Interviewer: The target is an HTH asnC-type domain-containing protein: MDKFDWQIIQALQRNGRLTNQEIGDTIGLSASQCSRRRQVLEQKGIILGYTARILPQALGIQVMAMVHVNLSTHGAVSKQAFQDLIECEDQIQEAFSLSGDADYMLKVVAENLEQLSHFVTERLLACDFIGHIKSYIVLKNFKQTNQIMIKPKFS

The starting binder is a nanobody, numbered sequentially along its chain: QVQLVESGGGLVQTGDSLRLSCAASGRTYIITAMGWFRQAPGKERELVAAINFSSGKTYYADFAKGRFTISRDNAKNMLYLRMSSLKPEDTAVYYCAAARKSIYDYGPEDFDYWGQGTQVTVSS

Predicted starting complex, target first:
Amino acid sequence: MDKFDWQIIQALQRNGRLTNQEIGDTIGLSASQCSRRRQVLEQKGIILGYTARILPQALGIQVMAMVHVNLSTHGAVSKQAFQDLIECEDQIQEAFSLSGDADYMLKVVAENLEQLSHFVTERLLACDFIGHIKSYIVLKNFKQTNQIMIKPKFS
Amino acid sequence: QVQLVESGGGLVQTGDSLRLSCAASGRTYIITAMGWFRQAPGKERELVAAINFSSGKTYYADFAKGRFTISRDNAKNMLYLRMSSLKPEDTAVYYCAAARKSIYDYGPEDFDYWGQGTQVTVSS
Repeated sequence: MDKFDWQIIQALQRNGRLTNQEIGDTIGLSASQCSRRRQVLEQKGIILGYTARILPQALGIQVMAMVHVNLSTHGAVSKQAFQDLIECEDQIQEAFSLSGDADYMLKVVAENLEQLSHFVTERLLACDFIGHIKSYIVLKNFKQTNQIMIKPKFS
Repeated sequence: QVQLVESGGGLVQTGDSLRLSCAASGRTYIITAMGWFRQAPGKERELVAAINFSSGKTYYADFAKGRFTISRDNAKNMLYLRMSSLKPEDTAVYYCAAARKSIYDYGPEDFDYWGQGTQVTVSS
């Protein structure tokens, strides 16, 4: 990855709807040069995709929680079962393995507290491979960004 | 790999009640919804009722509202359909179905796993 590839990535992170001409005018490349570099970045998996950002409340999502999970056992079967569960549940927006007291952290969304409670008690805790759950209700979202603007080193 | 096995079908009289059961086995933790479908001879398979496992919400076809109740025993991996006030037009093969993905419309195309079906026949 070179300086021009980084500049393309920067521009697209700010506005994914930019045309190749608009990017090229900003960074000093032709539209065709931008198109080719963009395709290479996509093929290499550096650009993972393009999505719209949606206001959750517009879709009736009023609650977000950080849910800490400890598995009841730590064998390969339990880990695979948990991975399969998180893959199939749309209410789980993000899932992370942690180095601290909890094995995993899940970002869960729900319409309301009743739905969140149901999800935790009747969906997650119903799984025998889940031993312990702590839920932290998000009171206010101060910052949420997927942008990575830290400049890389060029070799 | 999910297997579904229905039971509880049979011959009953108009006005009777019947409870269908569906046992789920295999990798049941990947299931996000289950439902009951029915198919009468010469007709398309149609939804009877469904339950979303994540939300607990139930969905009923118009003909089932007020007469049929879907329920679930999560500990036993069992799905039930209690049918009351049965009519001859309820005669059909009833299928248990399960979905991996979150589903929106509850059509047959949204369900990934199917049982073999159980016959329900309602006589006059």

Designer: All structures and binding outcomes here are computed predictions, not measurements.

Interviewer: Binder R27 in CDR1 forms a salt bridge with target D84. In CDR2, S54 hydrogen-bonds to the target's E89 and rests on its F119, S55 touches its Q115, and K57 pairs with its E111. Would R27N+S54A+S55G+K57I loosen the hold?

Designer: Probably, since the mutant is predicted to bind worse and has no reliable placement. Removing both positive charges and a hydrogen-bonding hydroxyl could explain that, though no single mutation can be blamed. The starting sequence remains our template.

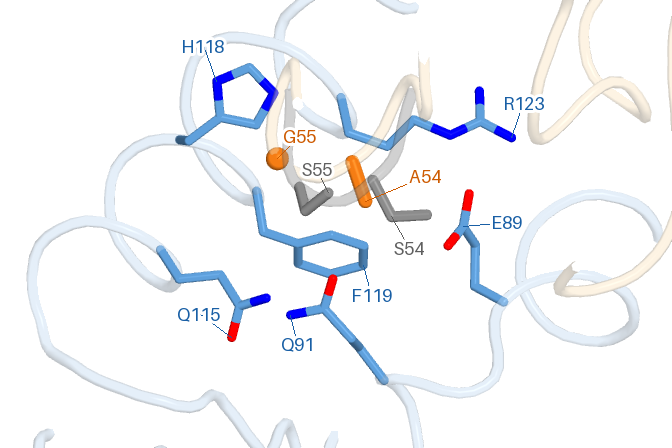
S54A+S55G overlaid on the template's pose near target E89, Q115 and F119, with old side chains gray, new ones orange and target residues blue. Dashes in these pictures mark polar contacts in a single prediction; some don't hold up in repeat predictions, and the text doesn't count them.

Interviewer: Binder A33 in CDR1 makes no steady target contact. Should I worry about A33E?

Designer: Yes, predicted binding worsens, so we keep alanine. The pose becomes uncertain, and no lost contact explains why. A long, charged side chain may fit poorly at the loop's base.

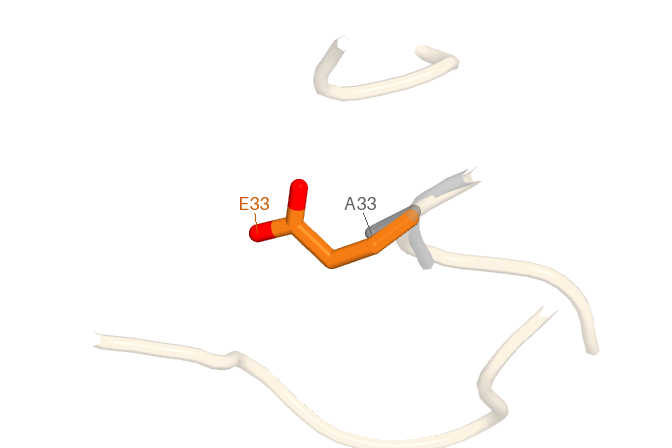
A33E overlaid on the template's pose, with no target residue close enough to draw.

Interviewer: Does S55G alone, at the binder's contact with target Q115, compromise binding?

Designer: It is predicted to, so serine stays. No dependable pose emerges. Glycine offers Q115 no side chain and may make CDR2 too flexible.

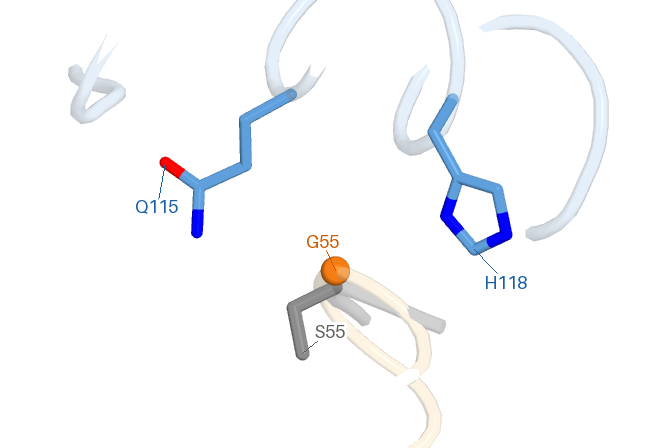
S55G with target Q115 and H118.

Interviewer: Binder F53 in CDR2 has a backbone hydrogen bond with target H118. Any penalty from F53E?

Designer: Yes, a predicted penalty, and we drop it. The placement is unresolved. Glutamate could in principle keep a backbone bond, so the trouble may be swapping a hydrophobic side chain for a charged one.

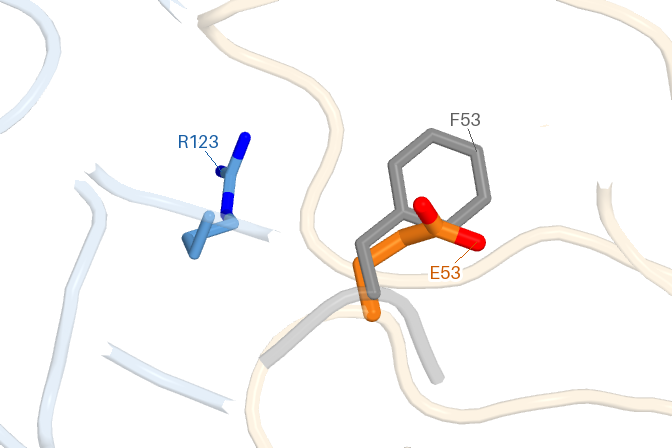
F53E with target R123.

Interviewer: Binder G107 in CDR3 has no lasting contact with the target. Would G107L disrupt binding?

Designer: No, predicted binding looks undisturbed, and the template stands. Leucine makes no steady contact either, which probably explains the tolerance.

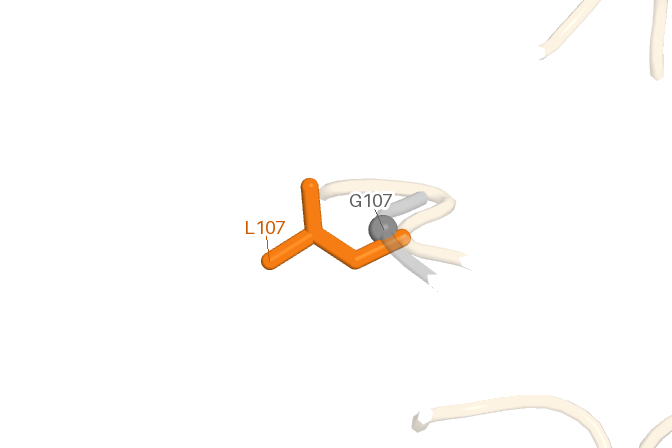
G107L, with no target residue near enough to show.

Interviewer: Binder Y29 in CDR1 lies against target A81, D84 and F129, with a backbone hydrogen bond to target R123. Binder S54 meets target E89 and F119. Is the interaction reinforced by Y29G+S54D?

Designer: No, it is likely undermined, so neither is kept. The model cannot settle on a pose. Glycine removes the ring's packing, while aspartate could repel E89. Either or both may be responsible.

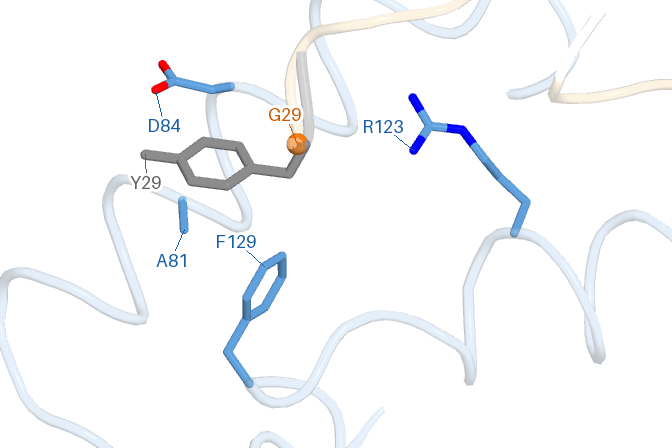
Y29G overlaid on the template's pose beside target A81, D84, R123 and F129.

Interviewer: Back to binder S55, against target Q115. Would S55R compromise the hold?

Designer: Unlikely; the hold is predicted to tighten, and this becomes the template. Arginine forms a salt bridge with target E111. Its length and positive charge seem to suit this acidic neighbourhood, which serine cannot reach across.

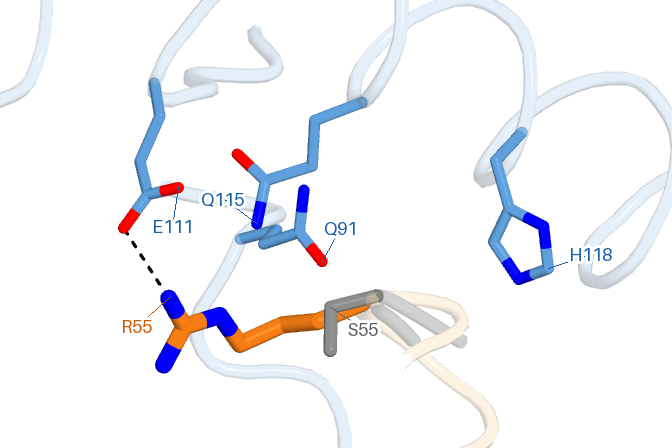
S55R with target Q91, E111, Q115 and H118.

Interviewer: Binder Y29 covers target A81, D84 and F129, and binder F53 has its backbone bond with target H118. Might Y29F+F53L wreck binding?

Designer: No, predicted binding improves, and both enter the template. F29 still meets A81 and F129, though no longer D84. Both positions keep their backbone bonds, and binder framework residue N74 gains a hydrogen bond to the backbone of target E122. The tyrosine hydroxyl seems dispensable and leucine preserves hydrophobicity, but the credit cannot be divided.

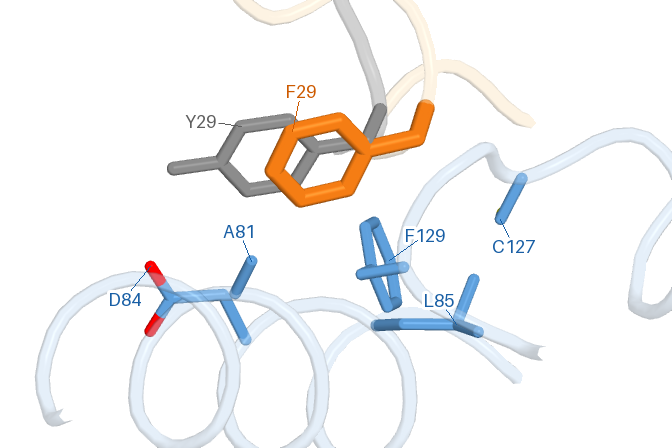
Y29F with target A81, D84, L85, C127 and F129.

Interviewer: Binder Y104 in CDR3 lacks a steady target contact. Does Y104P compromise binding relative to the template?

Designer: No, the prediction roughly matches it, so we leave tyrosine in place. Proline also stays clear of the target, and the loop apparently accommodates its rigidity.

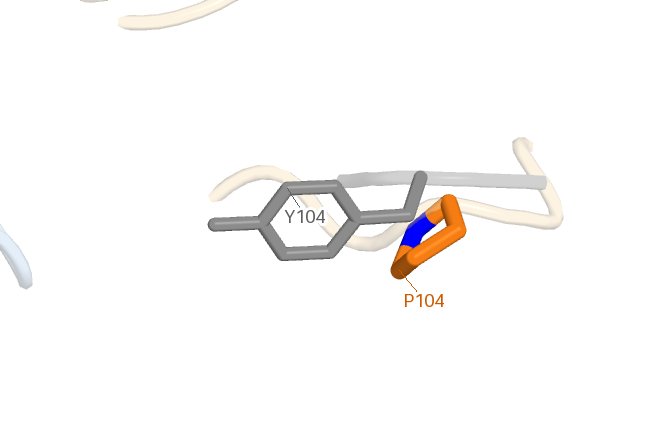
Y104P, with no target residue within drawing range.

Interviewer: Binder T32 in CDR1 sits against target C88. Any penalty from T32V?

Designer: Yes, a large predicted one, so threonine stays. Valine still touches C88, so the contacts don't explain it. Replacing a hydroxyl with a methyl may unsettle the loop in this particular template.

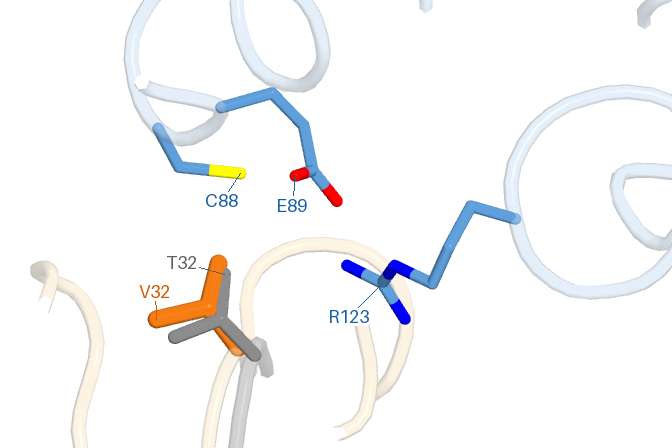
T32V with target C88, E89 and R123.

Interviewer: Binder G56 in CDR2 shares a backbone hydrogen bond with target H118. Would G56N disrupt binding?

Designer: No, it enhances predicted binding and joins the template. The backbone bond gives way to packing against H118. Asparagine presumably supplies a polar surface for the histidine ring to lean on.

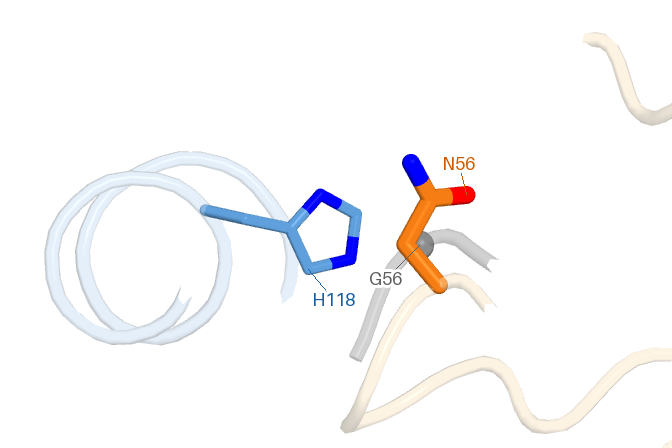
G56N with target H118.

Interviewer: Binder T32 contacts target C88. In CDR3, K101 only grazes that cysteine, while I103 and G107 make no steady contact. Does T32V+K101R+I103L+G107L reinforce the interaction?

Designer: Yes, in the prediction, and all four are carried forward. Their own contacts are unchanged, but binder S54 gains a hydrogen bond to target R123, suggesting a subtle repositioning. T32V alone fared much worse earlier, so its effect may depend on the accompanying mutations or on N56.

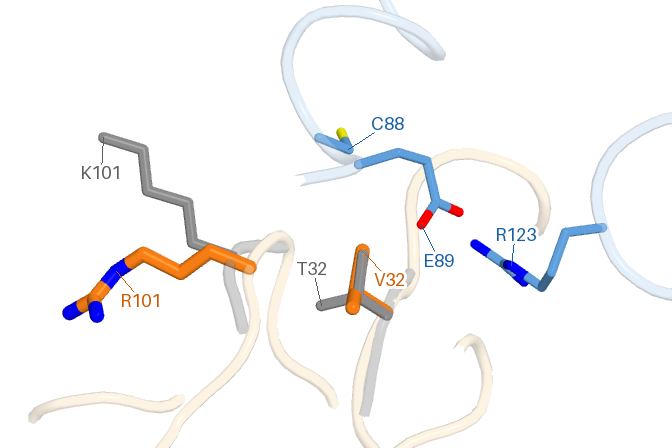
T32V+K101R with target C88, E89 and R123.

Interviewer: Binder F29 now nestles against target A81, C127 and F129, keeping its backbone bond with target R123. Would F29S weaken the hold?

Designer: Yes, predicted binding falls sharply, and phenylalanine stays. No convincing pose remains. Small, polar serine probably cannot cover that hydrophobic patch as an aromatic ring does.

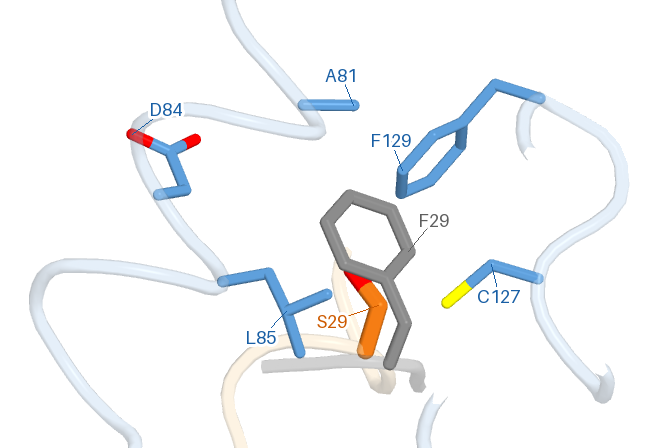
F29S with target A81, D84, L85, C127 and F129.

Interviewer: F29 has those same contacts, and binder R55 now pairs with target D90 while touching target Q91 and Q115. Should F29L+R55P worry me?

Designer: Yes, binding is predicted to be far worse, so the template is unchanged. The placement is again uncertain. Leucine lacks the ring's flat face, while proline removes the charge and constrains CDR2. This mutant cannot separate those effects.

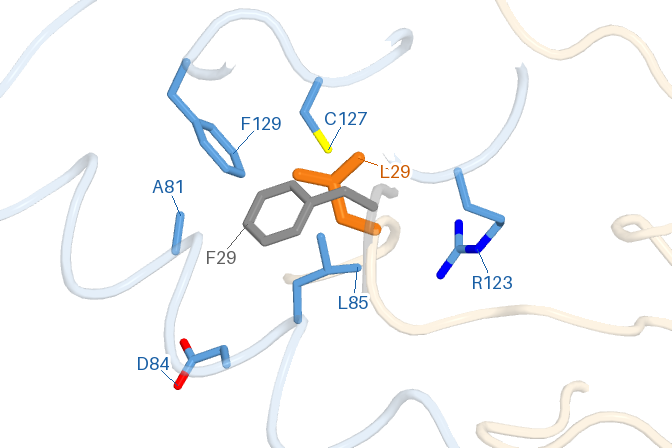
F29L with target A81, L85, C127 and F129.

Interviewer: Binder A33 in CDR1 and N52 in CDR2 have no steady target contacts, and R100 in CDR3 just brushes target C88. Does A33T+N52D+R100K compromise binding?

Designer: No, it's a predicted improvement, and we adopt all three. None gains a contact. Binder R55 picks up a backbone hydrogen bond with target Q115, while target D90 loses its salt bridge with R55 and its hydrogen bond with binder S102. That trade doesn't clearly explain the gain; the loops may simply sit better.

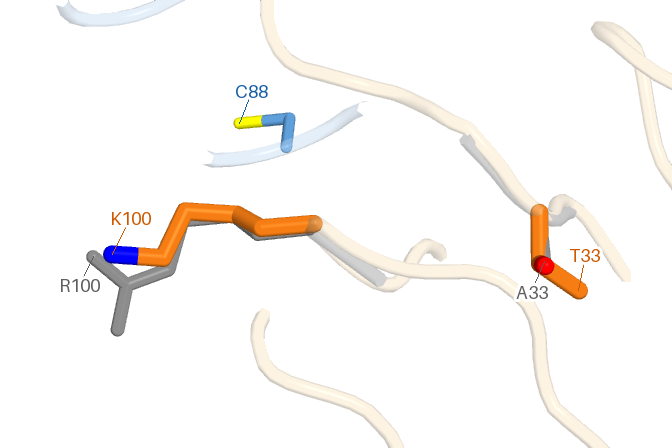
R100K+A33T with target C88.

Interviewer: Which design comes out best overall?

Designer: That last mutant, with a confidently modelled interface and far better predicted binding than the start: QVQLVESGGGLVQTGDSLRLSCAASGRTFIIVTMGWFRQAPGKERELVAAIDLSRNKTYYADFAKGRFTISRDNAKNMLYLRMSSLKPEDTAVYYCAAAKRSLYDYLPEDFDYWGQGTQVTVSS

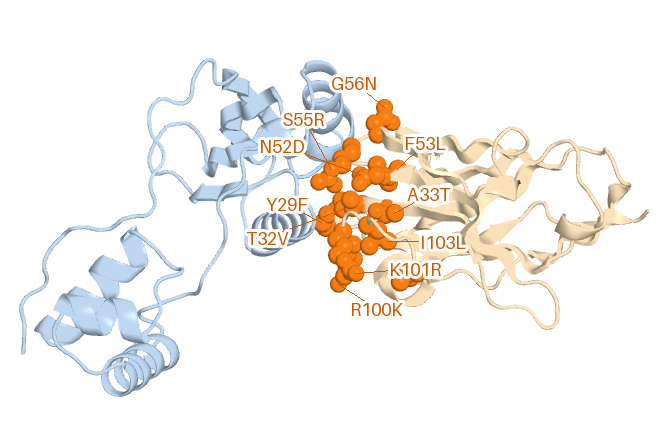
The final complex, with the target pale blue, the binder pale orange and side chains that differ from the start as orange spheres.

Interviewer: What does this target want from a binder?

Designer: The predictions favor an interface carried by CDR1 and CDR2. In CDR1, they favor an aromatic ring at 29 against target A81 and F129, with I30 and V32 on target C88, although valine fares well only in the later combination. Binder positions 29 and 31 make backbone bonds with target R123.

In CDR2, they favor a hydrophobic residue at 53, serine at 54 bonding to target E89 and R123, arginine at 55 along target Q115, and asparagine at 56 against target H118. Binder R27 and K57 supply positive charges for target D84 and E111, though neither is mutated alone, and framework N74 bonds to target E122.

The predictions argue against serine at 29, glycine at 55 and glutamate at 33 or 53. Glycine or leucine at 29, aspartate at 54 and proline at 55 are suspect, but appear only in combinations. The single mutations at CDR3 positions 104 and 107, away from the target, change little.